# Side-chain changes in a minibinder against a bacterial PBP domain-containing protein

The target was a bacterial PBP domain-containing protein.

Target sequence: MKSIIATLFFIFFYTGSAVASEYIIIANESVQGDAISNNDAAQIFIGKKRAWENGDTIVPVTLTNGTTHENFLKEVVNKSPLQFKTYWKNVVFTGKGQALKNFDSESDLVSFVVNTKGAIGYISSNTQCSGAKILTIR

Starting binder sequence: RKEKIKRYLRFIFRELEDDNDDDLVEKMDSVFDQLEIYEKSEDDDDDDDSDENEKELKKALKSLLSYLDKNGKNKSARKAIKKAIKILQ

The predicted pose of the binder on its target:
Amino acid sequence: MKSIIATLFFIFFYTGSAVASEYIIIANESVQGDAISNNDAAQIFIGKKRAWENGDTIVPVTLTNGTTHENFLKEVVNKSPLQFKTYWKNVVFTGKGQALKNFDSESDLVSFVVNTKGAIGYISSNTQCSGAKILTIR
Amino acid sequence: RKEKIKRYLRFIFRELEDDNDDDLVEKMDSVFDQLEIYEKSEDDDDDDDSDENEKELKKALKSLLSYLDKNGKNKSARKAIKKAIKILQ
Repeated sequence: MKSIIATLFFIFFYTGSAVASEYIIIANESVQGDAISNNDAAQIFIGKKRAWENGDTIVPVTLTNGTTHENFLKEVVNKSPLQFKTYWKNVVFTGKGQALKNFDSESDLVSFVVNTKGAIGYISSNTQCSGAKILTIR
Repeated sequence: RKEKIKRYLRFIFRELEDDNDDDLVEKMDSVFDQLEIYEKSEDDDDDDDSDENEKELKKALKSLLSYLDKNGKNKSARKAIKKAIKILQ
């Protein structure tokens, strides 16, 4: 009786610690609307969608590492960091596109998005994004 | 010589884009890492360090080839890898 209760209690505690950082998608104010489909976001970050509906060039930017980067890639792009890195190496090496600009810091990514027409990126939901708009995934 | 190797590698990587195979992705990334070193060695010097970088690129290509042979996939890519390895001898 006592051992069974203790075992169940420990298992229950283990499952309660799997919280990961949430991300938000941000864009330059020139980007139309306040929502983006998961498919459009995925196509943007693999270089297959290159223009906004109004004709402006899409300028996707990424983080280089971290939990926010990993969660974004997994949930939106359906790639691990290694899969994404190798995908883009292949795209560039085979002449199918140009490498994406990346940032070690979320504040630098935000600053770039604020100042670059057509830019889109992602940050932790805990990071301030003054001057950029948030795009909600629908 | 380097341009011919790079042309084979472009063909190989166009044939091998498969995001569902993590082991393949790891082998491809290893080849990319060694290719970067190989290209930079030409910019520095054409001496003994260049020979070692060729050996490491060849080793990465052999590892990729062995993986593909085991899985029986991508016959045209495997053929091109063998030709690239022969050029690096």

Nothing was measured in the laboratory: all structures and effects on binding were computed.

## R10I/E17Y/D19E

The starting design served as the first template. Its Arg10 lay against target Phe93 and Thr94 and hydrogen-bonded to the Phe93 backbone, Glu17 grazed target Lys96, and Asp19 engaged target Lys79 and Gln83. R10I/E17Y/D19E was likely a setback. Tyr17 reached target Tyr87 and Glu19 kept both partners, but Ile10 lost the hydrogen bond, a possible cost.

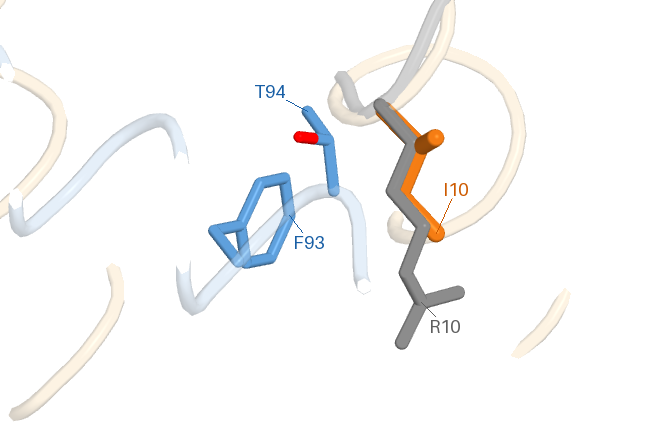
R10I beside target Phe93 and Thr94, with the old side chain gray, the new one orange and target residues blue. The close-ups each come from a single predicted structure, whose polar contacts are dashed; the text follows the consensus of the predictions, so the two can differ.

## R10H/F13D/M28Q

Like Arg10, binder Phe13 touched target Phe93, while Met28 brushed target Thr86 and Asn90. The predicted affinity with R10H/F13D/M28Q trailed the template's by far. No reliable binding mode emerged; placing a carboxylate against an aromatic ring was plausibly part of the trouble.

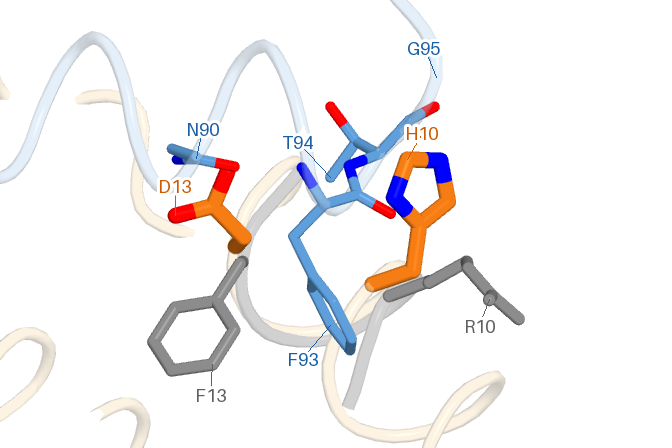
R10H and F13D, overlaid on the template's pose, near target Asn90, Phe93 and Thr94.

## R10D/R14K/F32W

Binder Arg10 and Arg14 hydrogen-bonded to the target backbone, and Phe32 nestled among target Thr86, Lys89, Asn90 and Phe93. With R10D/R14K/F32W, the modelled binder bound far less avidly. Its placement became uncertain, perhaps because shorter side chains missed the backbone or tryptophan was too bulky.

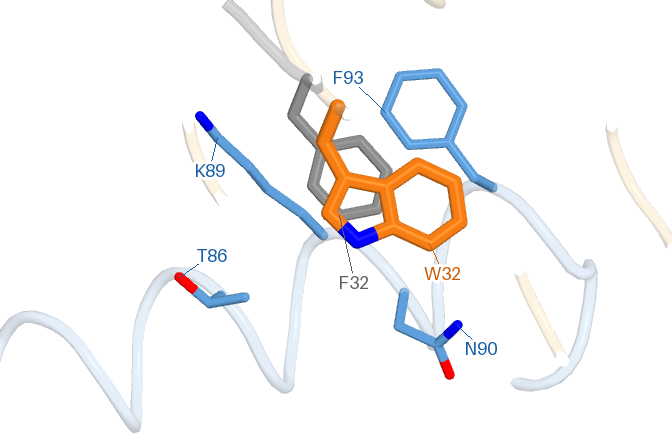
F32W among target Thr86, Lys89, Asn90 and Phe93.

## E17H/D22N/F32Q

Binder Glu17 was peripheral, Asp22 hydrogen-bonded to target Gln83, and Phe32 covered the target helix. When E17H/D22N/F32Q was introduced, the computed complex was much weaker. Its geometry was unresolved, though flexible, polar glutamine seemed a poor substitute for a broad nonpolar ring.

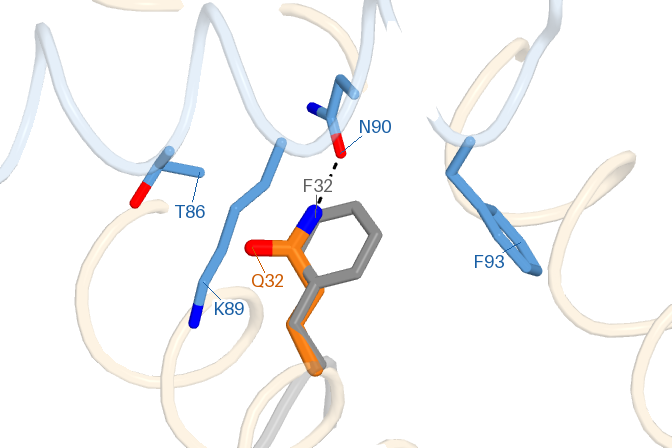
F32Q with target Thr86, Lys89, Asn90 and Phe93.

## K6L/F13L/R14L

Along the binder's first helix, Lys6 skimmed target Phe93, Phe13 rested on it, and Arg14 held target Thr94. Swapping in K6L/F13L/R14L was predicted to leave a far weaker binder. No dependable structure resulted. Leucine could not supply Arg14's side-chain hydrogen bond, but that loss was not isolated.

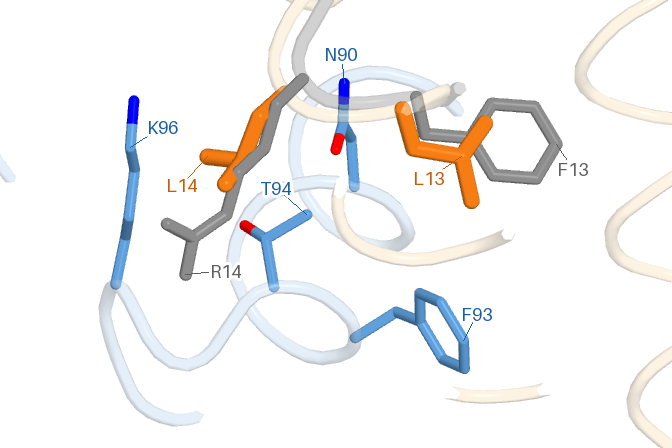
F13L and R14L near target Asn90, Phe93, Thr94 and Lys96.

## F13Y/E17N/V25A

Binder Phe13 met target Phe93, Glu17 lay near target Lys96, and Val25 fitted against target Leu82, Gln83 and Thr86. With F13Y/E17N/V25A, the binder was expected to bind much less tightly. It found no clear position, possibly because alanine underfilled the valine's space or the tyrosine hydroxyl fitted poorly.

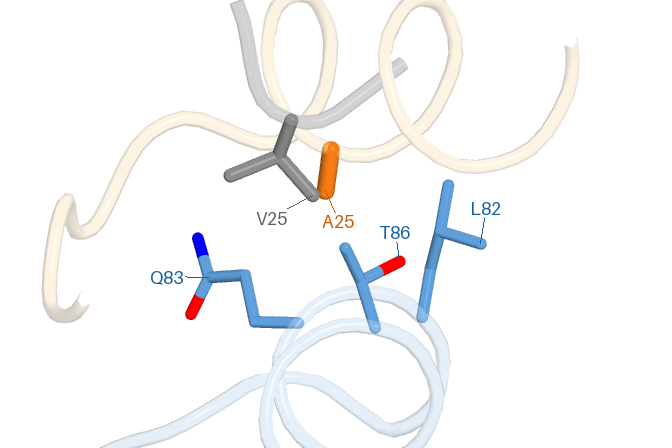
V25A beside target Leu82, Gln83 and Thr86.

## R10F/E17A/F32L

Binder Arg10 and Phe32 both contacted target Phe93, whereas Glu17 hardly reached the target. R10F/E17A/F32L was likely a step backward. Phe10 kept the packing without the hydrogen bond, and Ala17 only grazed target Asn90. Leu32 retained target Lys89 and Phe93 but lost Thr86 and Asn90. That reduced coverage may have mattered, although binder Asp29 picked up the Thr86 contact.

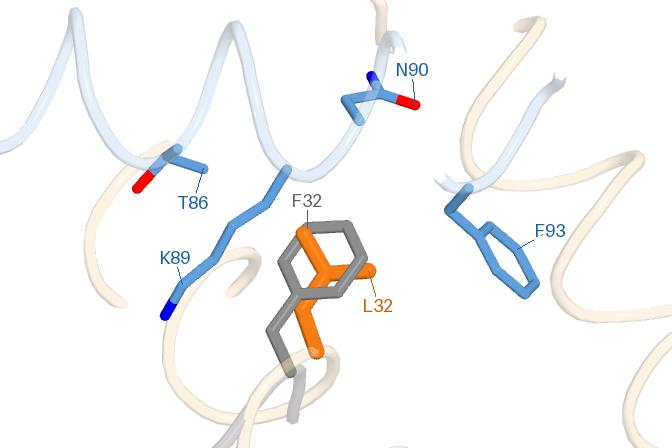
F32L among target Thr86, Lys89, Asn90 and Phe93.

## L9K/F13H/D33Q

Binder Leu9 and Phe13 pressed against target Phe93, and Asp33 formed a salt bridge with target Lys89. The computed affinity with L9K/F13H/D33Q fell far below the template's. No trustworthy arrangement appeared. Polar groups around the target's ring and the missing charge pair were both plausible causes.

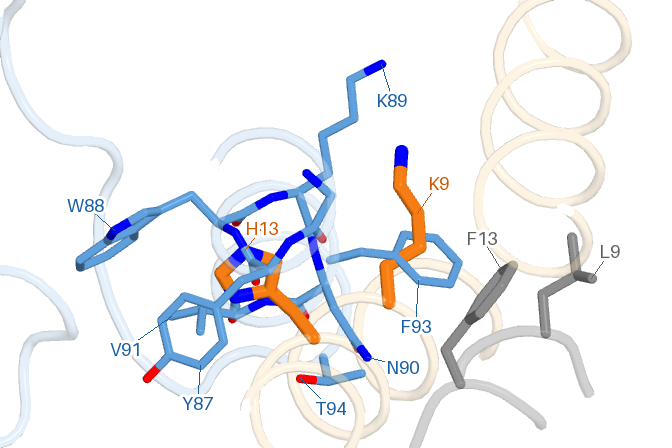
F13H and L9K, overlaid on the template's pose, near target Lys89, Asn90, Phe93 and Thr94.

## L9F/E17V/D19E

Binder Leu9 touched target Phe93, Glu17 brushed target Lys96, and Asp19 held target Lys79 and Gln83. With L9F/E17V/D19E, the modelled binder bound about as before. Phe9 stayed on Phe93, and Val17 gained target Tyr87 and Asn90. Glu19 let go, while binder Asn20 took over the backbone hydrogen bond to Gln83. Gains and losses may have cancelled, and the template was retained.

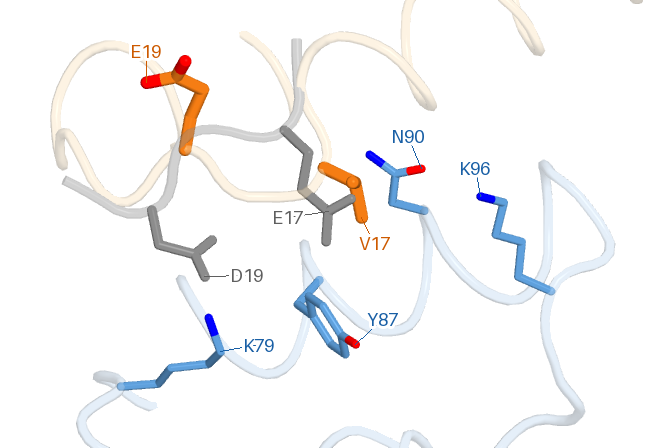
E17V and D19E with target Lys79, Tyr87, Asn90 and Lys96.

## L9F/R14F/D22N

Binder Leu9, Arg14 and Asp22 contacted target Phe93, Thr94 and Gln83, respectively. Once L9F/R14F/D22N was introduced, the predicted complex was far weaker. Its contacts could not be assigned. Because L9F had just been tolerated, suspicion fell on losing the arginine's hydrogen bond or the aspartate's charge.

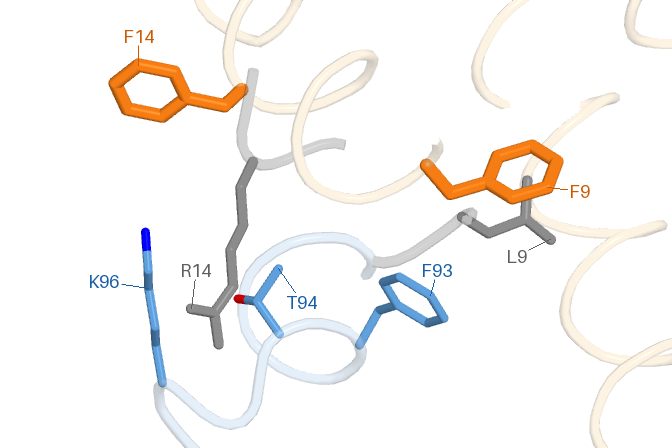
R14F and L9F near target Phe93, Thr94 and Lys96.

## F13S/V25S/F32N

Together, binder Phe13, Val25 and Phe32 covered the target helix from Leu82 to Phe93. Swapping in F13S/V25S/F32N was predicted to weaken the binder greatly. No convincing complex formed, probably because small polar side chains stripped away much of the hydrophobic face.

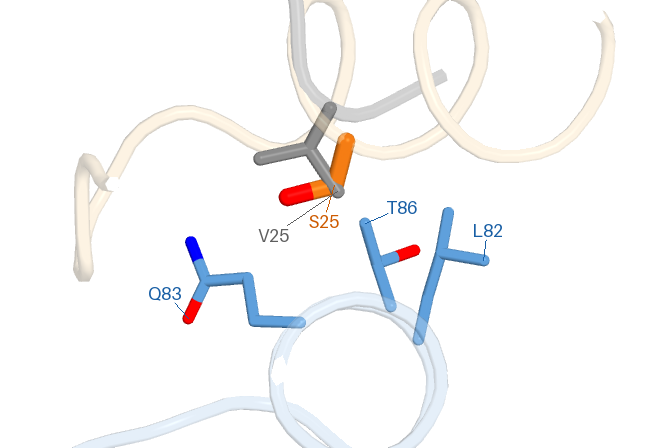
V25S beside target Leu82, Gln83 and Thr86.

## E17D/D19E/D29E

Binder Glu17 skimmed target Lys96, Asp19 paired with target Lys79, and Asp29 bridged target Lys85 and Lys89. With E17D/D19E/D29E, the binder was expected to bind far less tightly. Every charge was conserved, which suggested that side-chain length mattered, but there were no reliable contacts to explain the result.

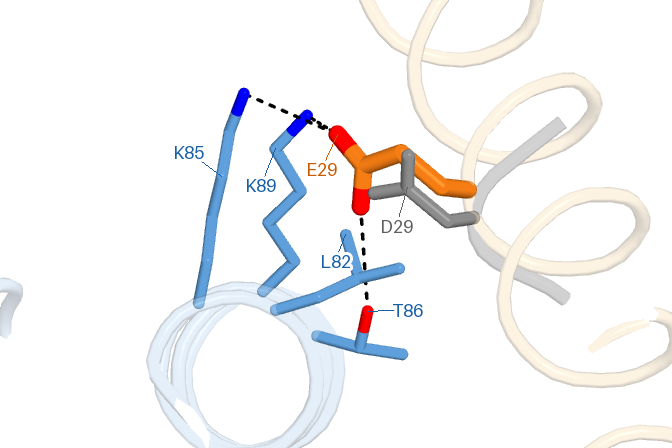
D29E with target Leu82, Lys85, Thr86 and Lys89.

## R14S/V25K/M28S

Binder Arg14 held target Thr94, Val25 sat against target Leu82, Gln83 and Thr86, and Met28 made only glancing contact. R14S/V25K/M28S was likely a major setback. The binding mode became uncertain. Serine may have been too short to replace arginine, and Lys25 brought positive charge toward a lysine-rich surface.

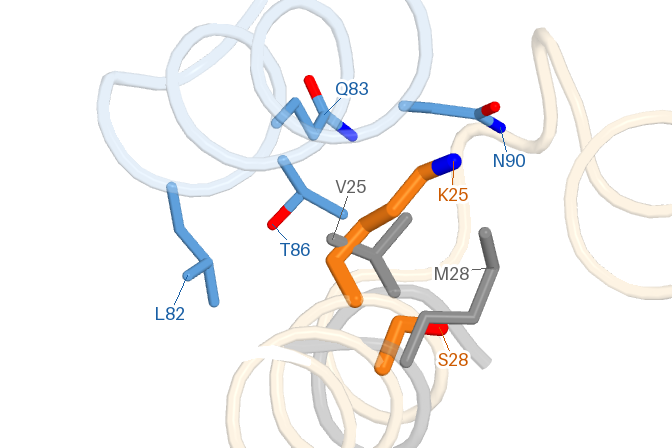
V25K and M28S near target Leu82, Gln83, Thr86 and Asn90.

## E17L/D18E/E26K

Binder Glu17 and Glu26 only grazed target Lys96 and Leu82, respectively, and Asp18 had no steady partner. The predicted affinity conferred by E17L/D18E/E26K far exceeded the template's, and this variant became the new template.

Leu17 settled against target Tyr87 and Asn90, Glu18 formed a salt bridge with target Lys48, and Lys26 stayed marginal. Binder Phe13 added packing against Asn90, and Asn20 gained hydrogen bonds to target Lys79 and Gln83 as Asp19 lost its bond to Gln83. Nonpolar packing at 17 and a longer acidic side chain at 18 probably helped, though neither was tested alone.

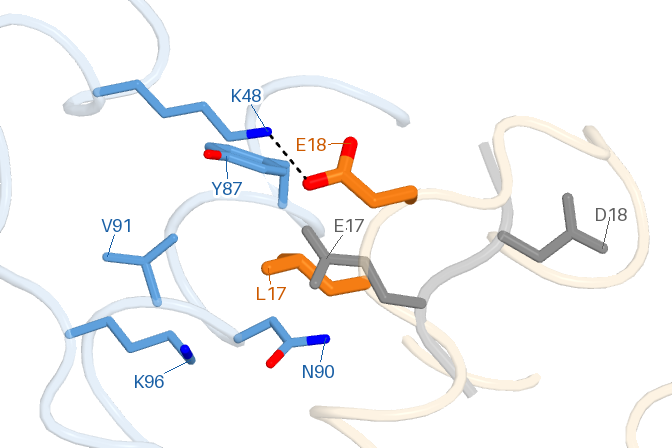
E17L and D18E with target Lys48, Tyr87, Asn90 and Lys96.

## L17I/N20D/L35V

Binder Leu17 lay on target Tyr87 and Asn90, Asn20 hydrogen-bonded to target Asn78, Lys79 and Gln83, and Leu35 touched target Phe93. With L17I/N20D/L35V, the modelled binder bound about as avidly, so the template stayed. Ile17 and Val35 kept their partners. Asp20 gained a salt bridge to Lys79, perhaps offset by losing the Asn78 bond and binder Met28's packing against target Thr86.

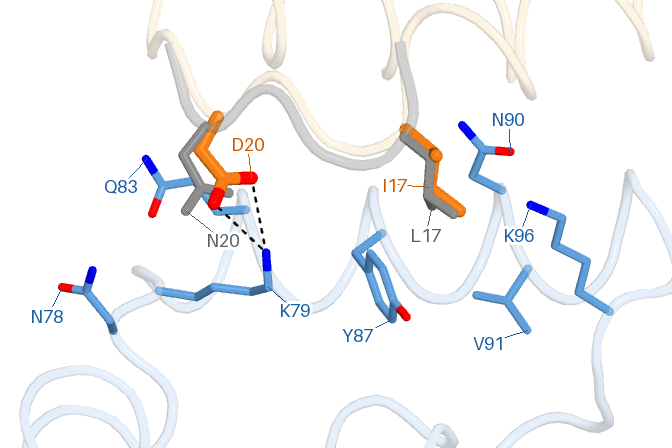
N20D and L17I near target Asn78, Lys79, Gln83, Tyr87 and Asn90.

## R10I/L17D/F32L

Binder Arg10 lay against target Phe93 and Thr94, Leu17 covered target Tyr87 and Asn90, and Phe32 spanned target Thr86 to Phe93. When R10I/L17D/F32L was introduced, the computed complex was much weaker. Ile10 kept its packing, but Asp17 disengaged, Leu32 covered less, and the binder's loop lost bonds to target Lys48, Lys79 and Gln83. A nonpolar residue at 17 may therefore have helped position that loop.

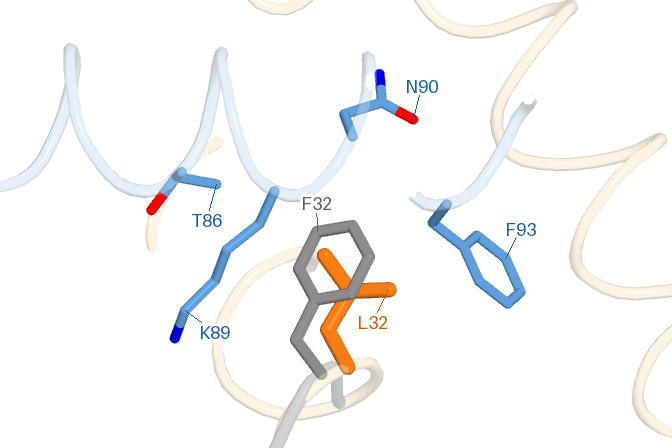
F32L beside target Thr86, Lys89, Asn90 and Phe93.

## F13L/N20D/D29S

Binder Phe13 contacted target Asn90 and Phe93, Asn20 hydrogen-bonded to target Asn78, Lys79 and Gln83, and Asp29 engaged target Leu82 and Lys89. Swapping in F13L/N20D/D29S was predicted to give a stronger binder, which became the template.

Leu13 kept the Phe93 contact and the backbone hydrogen bond to Asn90, Asp20 formed a salt bridge with Lys79, and Ser29 gave up the one with Lys89. N20D had already appeared without a net gain, so the contacts did not fully explain the improvement.

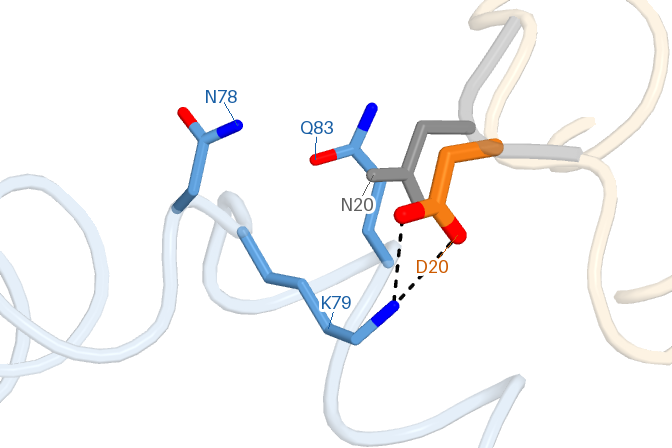
N20D with target Asn78, Lys79 and Gln83.

## The final design and the target's preferences

The best design carried F13L/E17L/D18E/N20D/E26K/D29S. It was predicted to bind far better than the start, through a confidently modelled interface.

Final binder sequence: RKEKIKRYLRFILRELLEDDDDDLVKKMSSVFDQLEIYEKSEDDDDDDDSDENEKELKKALKSLLSYLDKNGKNKSARKAIKKAIKILQ

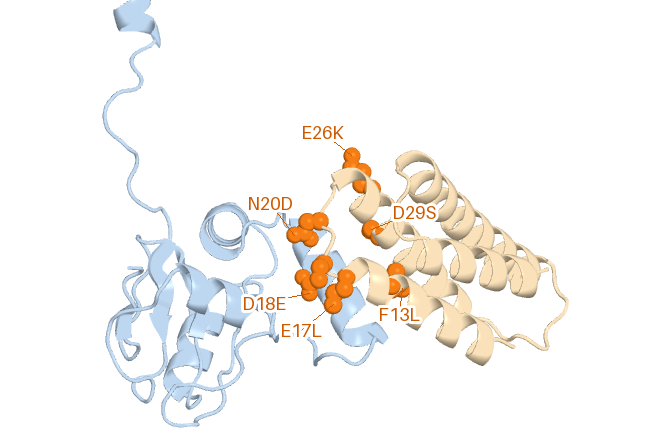
The final complex, with the target pale blue, the binder pale orange and side chains that differ from the start as orange spheres.

The predictions favored a nonpolar face along the target helix. Binder positions 9, 13, 32 and 35 surrounded target Phe93, Val25 met target Leu82 and Thr86, and leucine or isoleucine at 17 covered target Tyr87. Leucine sufficed at 13, whereas every variant replacing Phe32 fared worse.

Around that face, they favored Arg10 and Arg14 reaching the target backbone, Asp22 bonding to target Gln83, and acids facing target lysines: Glu18 with Lys48, Asp20 with Lys79, and Asp33 and Glu36 with Lys89. The acid at 29 appeared dispensable. They disfavored charged or small polar residues within the nonpolar face and replacement of either arginine, although each of these lessons rested on changes made in combination.